Shaping a nanobody against a plasmid stabilization protein

The starting design was a nanobody that rested all three of its CDR loops on a largely helical face of its target, a plasmid stabilization protein from Phyllobacteriaceae. All structures here were modelled, and each verdict on whether a mutation strengthened, weakened or maintained binding came from computation rather than measurement. Residues are numbered sequentially along each chain, not by an antibody scheme.

Target sequence: MLVVTPRAARDLDDIHSYIAHDDPSAANDVMRRLVKALKMIAERPAIGRQGATGARRHEWSVPGLPYLIPYRVEAERVIILRVFHTARLRPLDWS

Starting nanobody: QVQLQESGGGLVQPGGSLRLSCAASGTIARMFSAGWYRQAPGKERELVASITSRSRTKYAESVEGRFTISRDNVKNTLYLQMNSLKPEDTAMYYCRDDVFDSWGQGTQVTVSS

Predicted structure:
Amino acid sequence: MLVVTPRAARDLDDIHSYIAHDDPSAANDVMRRLVKALKMIAERPAIGRQGATGARRHEWSVPGLPYLIPYRVEAERVIILRVFHTARLRPLDWS
Amino acid sequence: QVQLQESGGGLVQPGGSLRLSCAASGTIARMFSAGWYRQAPGKERELVASITSRSRTKYAESVEGRFTISRDNVKNTLYLQMNSLKPEDTAMYYCRDDVFDSWGQGTQVTVSS
């Protein structure tokens, strides 16, 4: 099961809104590609880089887009923590 | 892909009210940009109301002040509150998700004495 946290949902809203201000079609395209990445993470959660602590924390760099998706893997679900623009300073820990 | 299902249509007298619902389902069912459209017999489908990221709304001139679009991001549901209904509002009403260009099957609204 895939869970998108309220913070990650706001990140997605902010991404769409920012791009759509100048180019609504591009905003929709970026969102379709991000949703595809989220679905892929849900299907194959081992694809993301595991965090330095060895916790159930992972991150996935979206190919072809400047976004990083930190997530957590639980027994029956994958929890999307953020959708983060790679040009921003990355937090040391995603929890 | 987002699957959309409208409900809440029906027969109502002029001056009456209806509330349409559009439930989204799928792996990620959140609607970032969406709207309600309608098509009366013999007419082209027209935009009725839209809502985008950060809840900016737009309305067709013919419904402004009478209809209200809203969204529940927890339930992934889009609503259209229709007040002061007129016979010219009679149409099949459709929900659309702009991101995936997905449409529901529609719900009939009939305003008649």

In CDR1, Thr27 lay against the target's Lys39, and Ile28 against its Leu2, Val35 and Leu38. The nanobody's Arg30 touched target Ala9 and formed a salt bridge with Asp13, while its Phe32 sat among target Leu12, Asp13, His16 and Met31. From CDR2, Ser53 hydrogen-bonded to the target's His16, and Arg54 engaged its Asp14 and Ser17. In CDR3, Asp98, Val99 and Phe100 ran along the target helix bearing Asn28, Met31, Arg32 and Val35. Each candidate was compared with the parent sequence, the best design up to that point. All mutations were in the nanobody.

The first candidate changed Arg54 to Lys in CDR2 and Asp98 to Ser in CDR3, and it scored below the starting design. Lysine kept the salt bridge to the target's Asp14 but lacked the hydrogen bond that arginine, with its broader array of donors, had made to Ser17. Ser98 lost the backbone hydrogen bond to target Asn28. Either loss could have contributed.

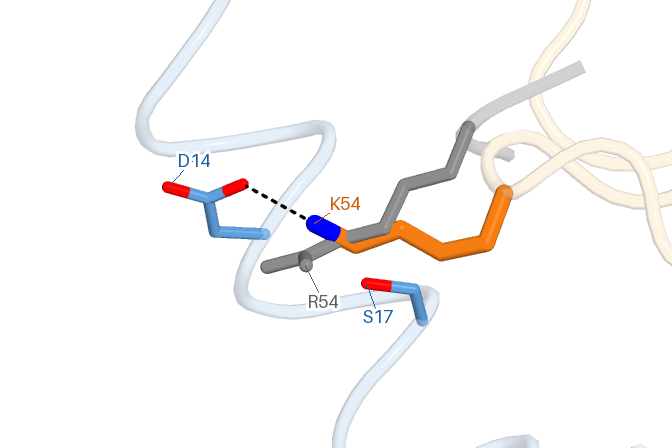
Arg54 to Lys beside target Asp14 and Ser17, with the old side chain gray, the new one orange and the target's residues blue. Dashes in these pictures mark polar contacts in a single prediction; the text goes by what most predictions agree on, which may be fewer bonds.

Ile28 to Val in CDR1, together with Ser55 to Asp in CDR2, scored above the parent sequence. The shorter Val28 gave up the target's Leu2 but kept its nonpolar contact with Val35 and Leu38. Position 55 had no lasting contact before or after. Nearby, the nanobody's Ser53 and Arg56 gained hydrogen bonds to target Ser17, although Arg30 lost its salt bridge. A better-seated CDR2 may explain the gain, which could not be assigned to either mutation alone. Both were carried forward.

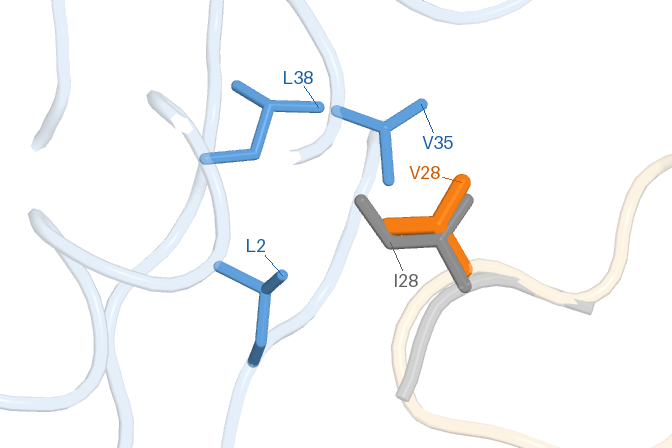
Ile28 to Val, shown with target Leu2, Val35 and Leu38.

A candidate with Ser53 to Tyr and Arg56 to Asp, both in CDR2, scored far below its parent. Tyrosine reached the target's Ala20 and His21, but serine's hydrogen bonds to His16 and Ser17 disappeared, and Asp56 did not replace arginine's bond to Ser17. The nanobody's Arg30 regained its salt bridge, while Arg54 lost its own and Val28 and Val99 each lost some packing. The large ring may have displaced the loop, and an added negative charge probably suited the acidic neighborhood poorly.

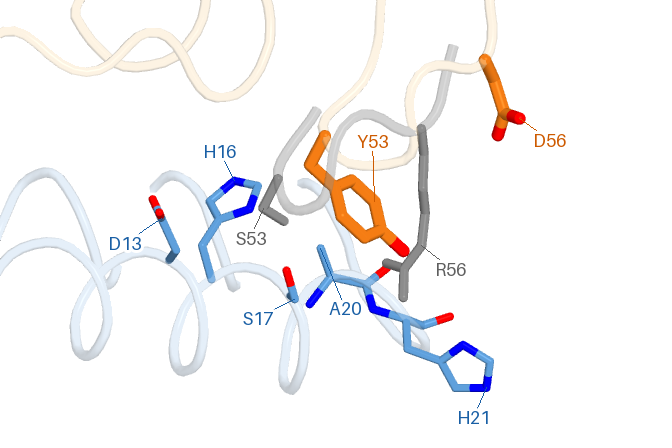
Ser53 to Tyr and Arg56 to Asp, with target Asp13, His16, Ser17, Ala20 and His21.

Ser33 to Thr in CDR1 was paired with Arg54 to Asn, and the result scored well below the parent sequence. Position 33 only grazed the target with either side chain. Asparagine, short and neutral, could not reproduce arginine's salt bridge to target Asp14, and the nanobody's Ser53 and Arg56 also lost contacts with Ser17. This suggested that Arg54 helped anchor the loop.

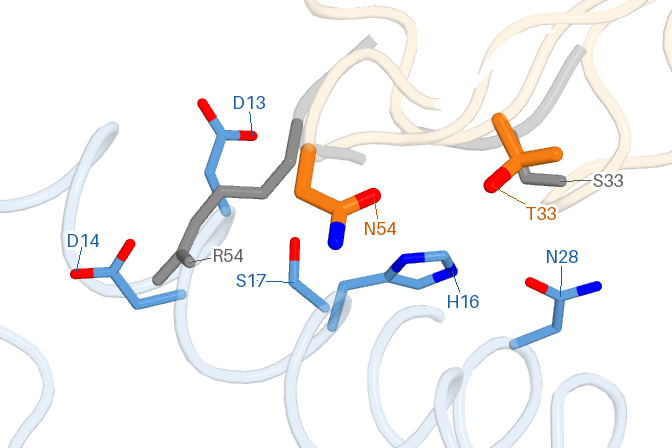
Arg54 to Asn and Ser33 to Thr, with target Asp13, Asp14, His16, Ser17 and Asn28.

Changing Arg56 to Lys and Asp98 to Phe also produced a score far below the parent's. Lysine retained the charge but not the hydrogen bond to target Ser17, and the nanobody's Ser53 came away from that residue too. Asp98 had only brushed the target in this parent; Phe98 made a backbone hydrogen bond to target Asn28, but its ring found nothing to pack against. Charge alone was apparently not enough at position 56, though the ring may have shared the blame.

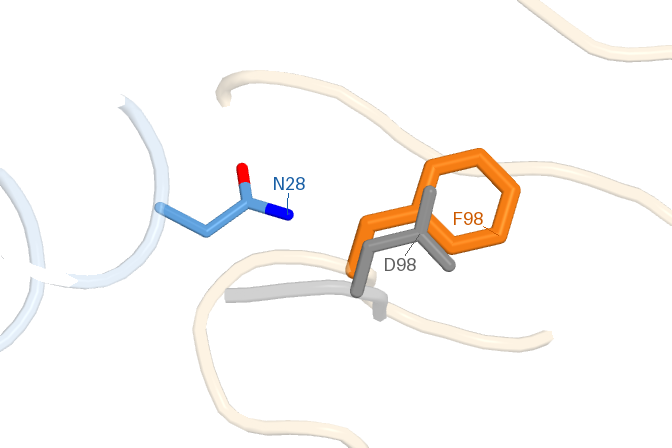
Asp98 to Phe beside target Asn28.

The candidate carrying Thr52 to Val in CDR2 and Val99 to Ile in CDR3 scored above the parent sequence. Thr52 had made no persistent contact, whereas valine, similar in shape but with a methyl in place of the hydroxyl, settled against the target's Pro24. Ile99 kept valine's packing on target Asn28, Met31 and Arg32, and its backbone hydrogen bond to Arg32. The nanobody's Arg30 recovered its salt bridge to Asp13, while Ser53 lost its hydrogen bonds. The new nonpolar contact with proline was a plausible source of the gain, and both mutations entered the parent sequence.

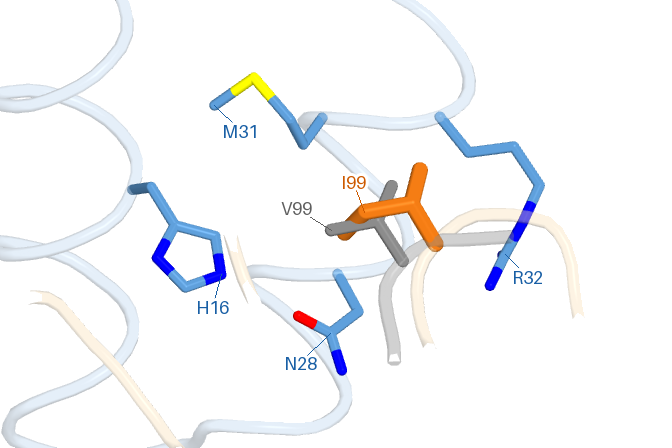
Val99 to Ile, with target His16, Asn28, Met31 and Arg32.

With Arg30 to Tyr in CDR1 and Val52 to Trp, the next candidate scored below its parent. Tyr30 exchanged the salt bridge to target Asp13 for packing on Val4 and Ala9, and the nanobody's Arg54 took up Asp13 instead. Tryptophan, for all its size, touched only Pro24, as valine had. In CDR3, Asp98 gained a backbone hydrogen bond to target Arg32 and Phe100 lost contact with it. The added bulk seemed to bring little, but the contacts did not single out a cause.

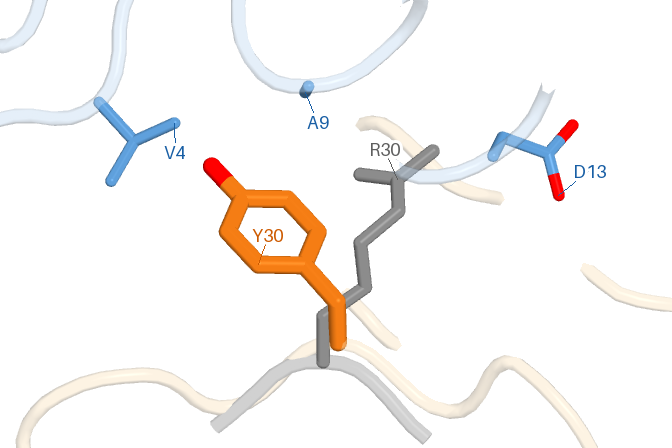
Arg30 to Tyr, with target Val4, Ala9 and Asp13.

Thr27 to Arg and Ser33 to Asn, both in CDR1, scored far below the parent sequence. No reliable binding arrangement emerged, so the new contacts were unknown. Thr27 had rested on the target's Leu2 and Lys39, where arginine would bring like charges together, and Ser33 had lain at the margin of target His16 and Asn28. Repulsion or crowding was possible, but neither was demonstrated.

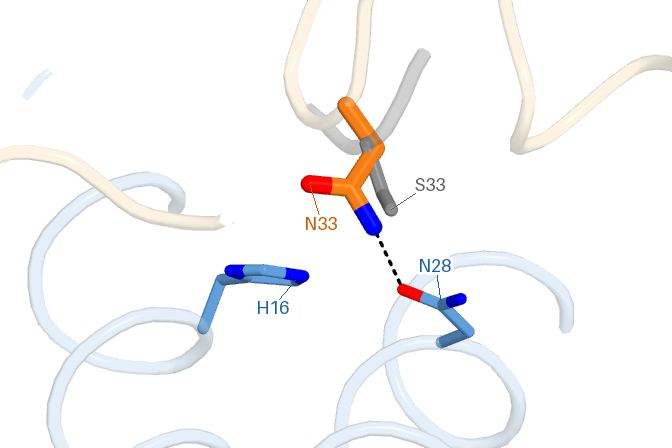
Ser33 to Asn, with target His16 and Asn28.

In CDR3, Phe100 to Glu and Asp101 to Glu together scored above the parent. Phenylalanine had packed on the target's Arg32, Val35 and Lys36, a mostly basic surface; Glu100 instead formed a salt bridge with Lys39. Asp101 had made no stable contact, but glutamate, longer by one methylene, lay against target Arg32 and paired with its charge. The nanobody's Ile99 now reached Val35, and Asp98 gained a backbone hydrogen bond to target Arg32. Complementing these positive charges apparently served better than covering them with a ring. Both glutamates were kept.

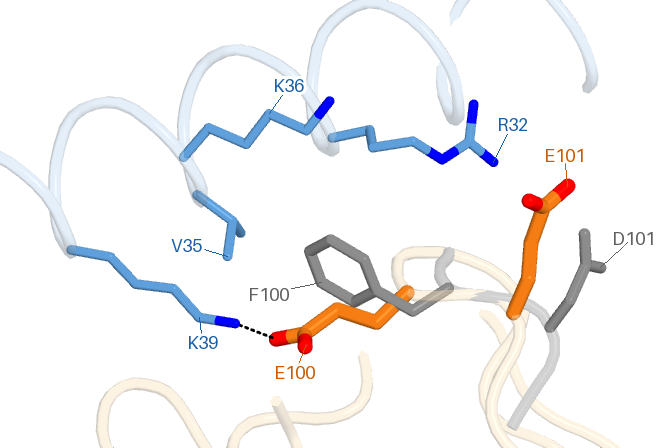
Phe100 to Glu and Asp101 to Glu, with target Arg32, Val35, Lys36 and Lys39.

Ser33 to Thr, this time with Glu100 to His, scored below the updated parent sequence. Thr33 made hydrogen bonds to the target's His16 and Asn28, which serine had only skirted. Histidine, however, lost the salt bridge to Lys39 and scarcely met the target, and the nanobody's Ile99 lost its backbone hydrogen bond. The losses in CDR3 seemed to outweigh any benefit in CDR1.

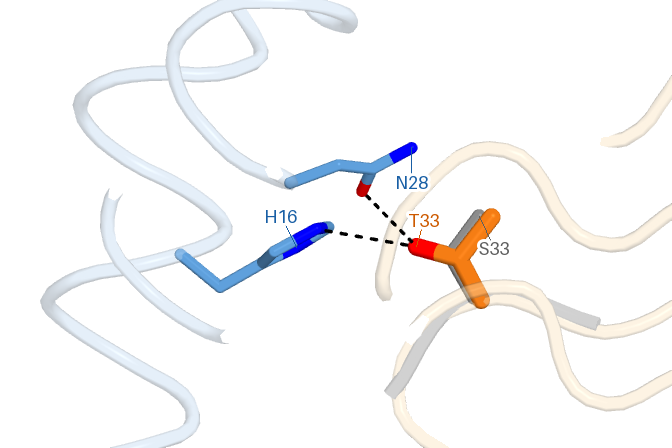
Ser33 to Thr, with target His16 and Asn28.

A candidate combining Arg30 to Ile with Val52 to Ile scored level with the parent and was not adopted. Ile52 preserved the contact with target Pro24. Ile30 lost the salt bridge to Asp13, but the nanobody's Arg54 and framework Arg71 both paired with that aspartate, while Ile99 and Glu101 lost some packing. Arg30 thus appeared replaceable in this setting, perhaps because other arginines stood in for it.

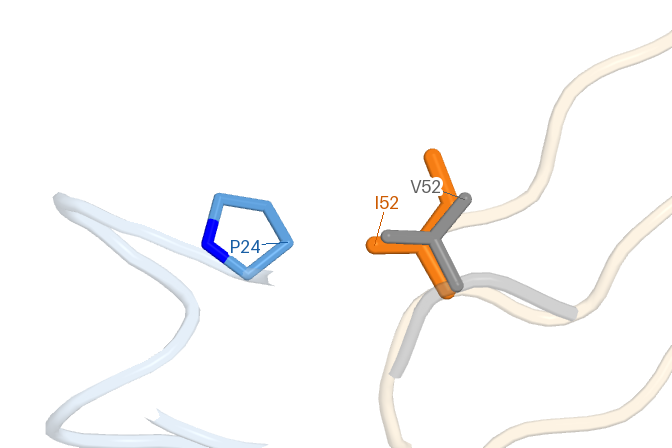
Val52 to Ile beside target Pro24.

Val52 to Ser with Ile99 to Phe scored far below the parent sequence, and the complex could not be modelled with confidence. Serine removed the nonpolar group that had met target Pro24, and phenylalanine put a rigid ring where isoleucine had fitted among target Asn28, Met31, Arg32 and Val35. Either might have unsettled the interface.

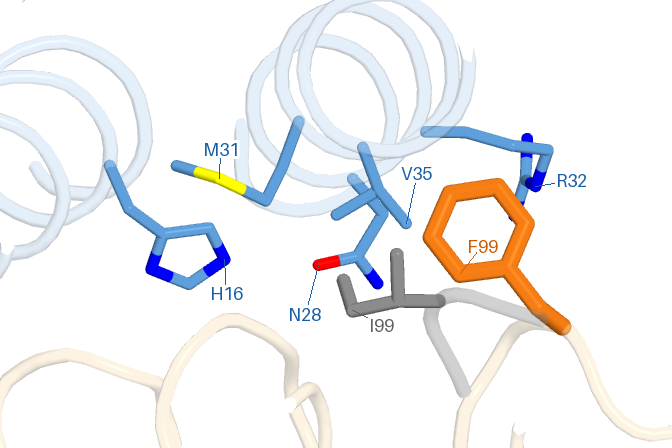
Ile99 to Phe, laid onto the earlier design's pose, with target His16, Asn28, Met31, Arg32 and Val35.

When Ser53 to His was joined by Asp98 to Gly, the score fell far below the parent's. Histidine packed on target Ala20, which serine had hardly reached, and Gly98 kept the backbone hydrogen bond to target Arg32. Yet the nanobody's Arg54, Ile99 and Glu101 all lost packing. Bulk at position 53 may again have shifted CDR2, or glycine may have loosened CDR3.

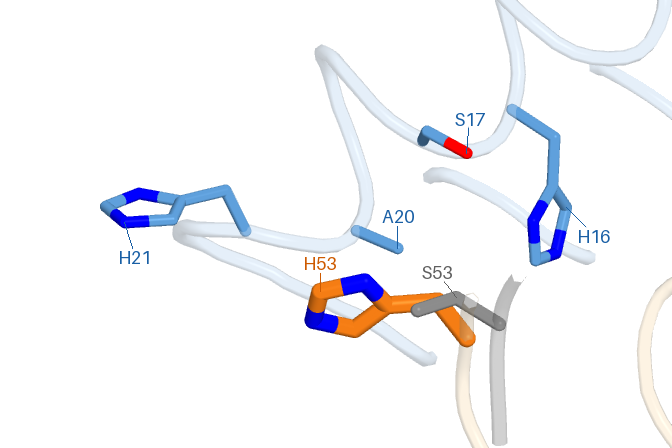
Ser53 to His, with target His16, Ser17, Ala20 and His21.

Phe32 to Val in CDR1 and Asp55 to His in CDR2 gave a candidate that scored well below the parent sequence. Valine still touched the target's Asp13, His16 and Met31 but no longer reached Leu12. Position 55 went from a glancing contact with target Ser17 to no regular contact. New hydrogen bonds from the nanobody's Ser33 and Ser53 did not make up the difference, which plausibly came from underfilling the space the ring had occupied.

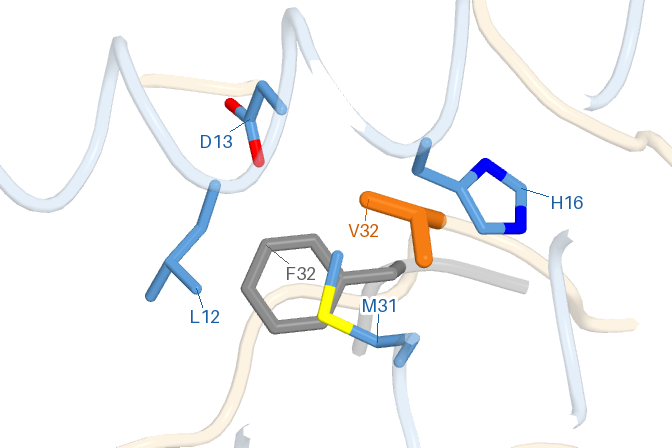
Phe32 to Val, with target Leu12, Asp13, His16 and Met31.

Phe32 to Leu, accompanied by Ser53 to Arg, likewise scored far below the parent. Of phenylalanine's partners on the target, leucine kept only His16, and the nanobody's Thr27 and Val28 lost packing as well. Arg53 lay against target Ser17 without forming a salt bridge. Hydrophobicity alone seemed insufficient at position 32, although another large residue at 53 may have added to the damage.

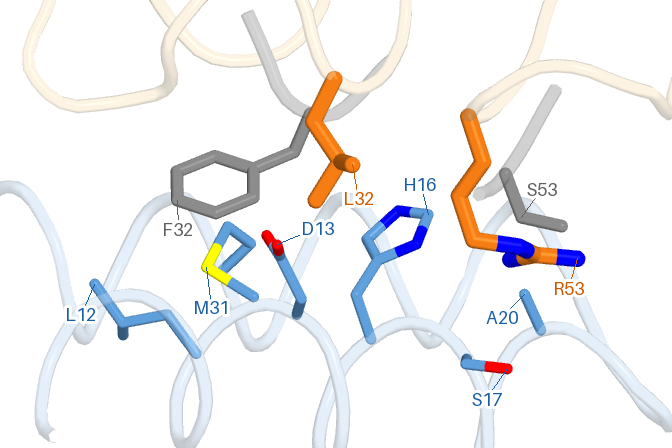
Phe32 to Leu and Ser53 to Arg, with target Leu12, Asp13, His16, Ser17, Ala20 and Met31.

The pairing of Phe32 to Asn and Ile99 to Lys scored far below the parent sequence and yielded no trustworthy model of the complex. Both original side chains had packed on the target's Met31. Making them polar probably removed the nonpolar center of the interface, and lysine would also have placed a positive charge near target Arg32.

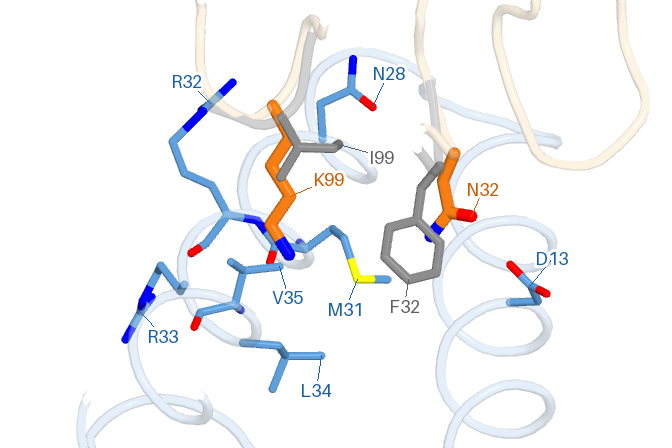
Ile99 to Lys and Phe32 to Asn, laid onto the earlier design's pose, with target Asp13, Asn28, Met31, Arg32, Arg33, Leu34 and Val35.

Arg30 to His with Ile99 to Met scored well below the parent too. Histidine lost the salt bridge to target Asp13, which the nanobody's Arg71 picked up. Methionine kept the backbone hydrogen bond but no longer packed on target Arg32 or Val35. Since Arg30 had once been replaced without a net loss, the flexible, unbranched methionine was the likelier cause, though histidine could not be cleared.

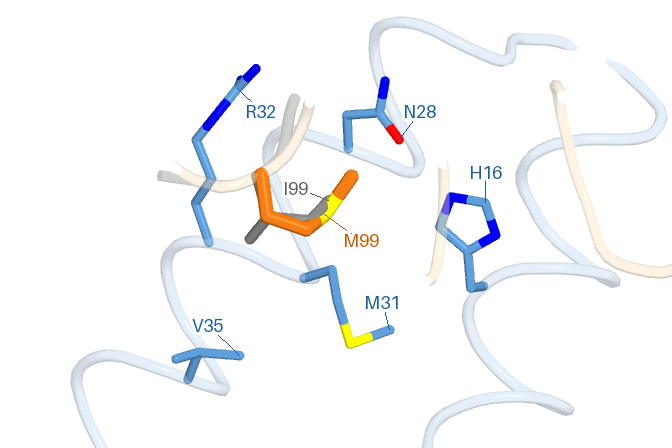
Ile99 to Met, with target His16, Asn28, Met31, Arg32 and Val35.

Ile99 to Val and Glu101 to Asp, which restored two starting residues, scored about the same as the parent sequence, and the parent was retained. Valine kept the backbone hydrogen bond and the packing on target Met31 and Arg32, but lost Asn28 and Val35. Asp101 fell short of the salt bridge to target Arg32. These contacts evidently added little, hinting that the earlier gains owed more to Val52 and Glu100.

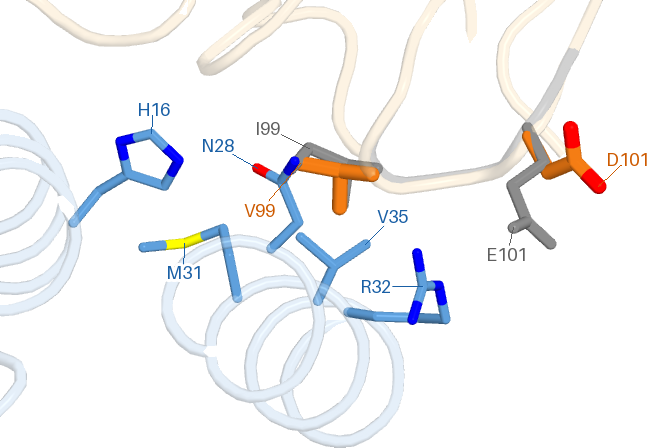
Ile99 to Val and Glu101 to Asp, with target His16, Asn28, Met31, Arg32 and Val35.

The best design overall carried Ile28 to Val, Thr52 to Val, Ser55 to Asp, Val99 to Ile, Phe100 to Glu and Asp101 to Glu. It scored far above the starting nanobody, with a confidently predicted interface.

Final nanobody: QVQLQESGGGLVQPGGSLRLSCAASGTVARMFSAGWYRQAPGKERELVASIVSRDRTKYAESVEGRFTISRDNVKNTLYLQMNSLKPEDTAMYYCRDDIEESWGQGTQVTVSS

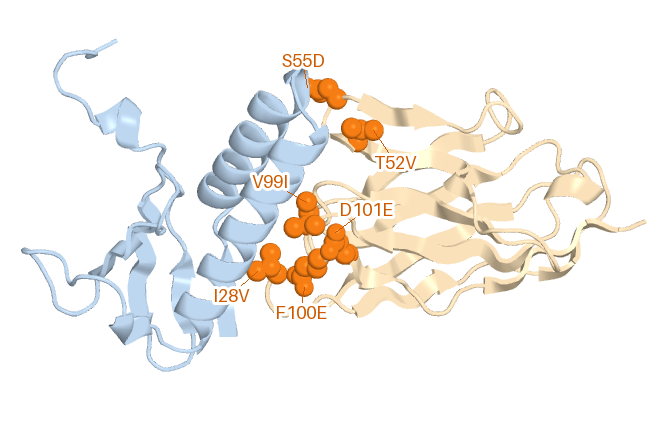
The whole final complex, with the target pale blue, the nanobody pale orange and the side chains that differ from the start as orange spheres.

The predictions favored a nonpolar center flanked by matched charges, though paired mutations left each position's role an inference. At the center, they preferred phenylalanine at nanobody position 32, against the target's Leu12, His16 and Met31, and a beta-branched isoleucine or valine at 99. Valine or isoleucine at 52 covered target Pro24, while Thr27 and Val28 suited the patch around target Leu2, Val35 and Leu38. On the acidic flank, the models favored Arg54 facing the target's Asp14 and an arginine within reach of its Asp13. On the basic flank, they favored Glu100 facing the target's Lys39, with either acidic residue acceptable at 101. The nanobody changes to avoid, on these predictions, were shrinking Phe32, enlarging Ser53, putting an aromatic, unbranched or charged side chain at 99, and replacing Arg54, Arg56 or Asp98.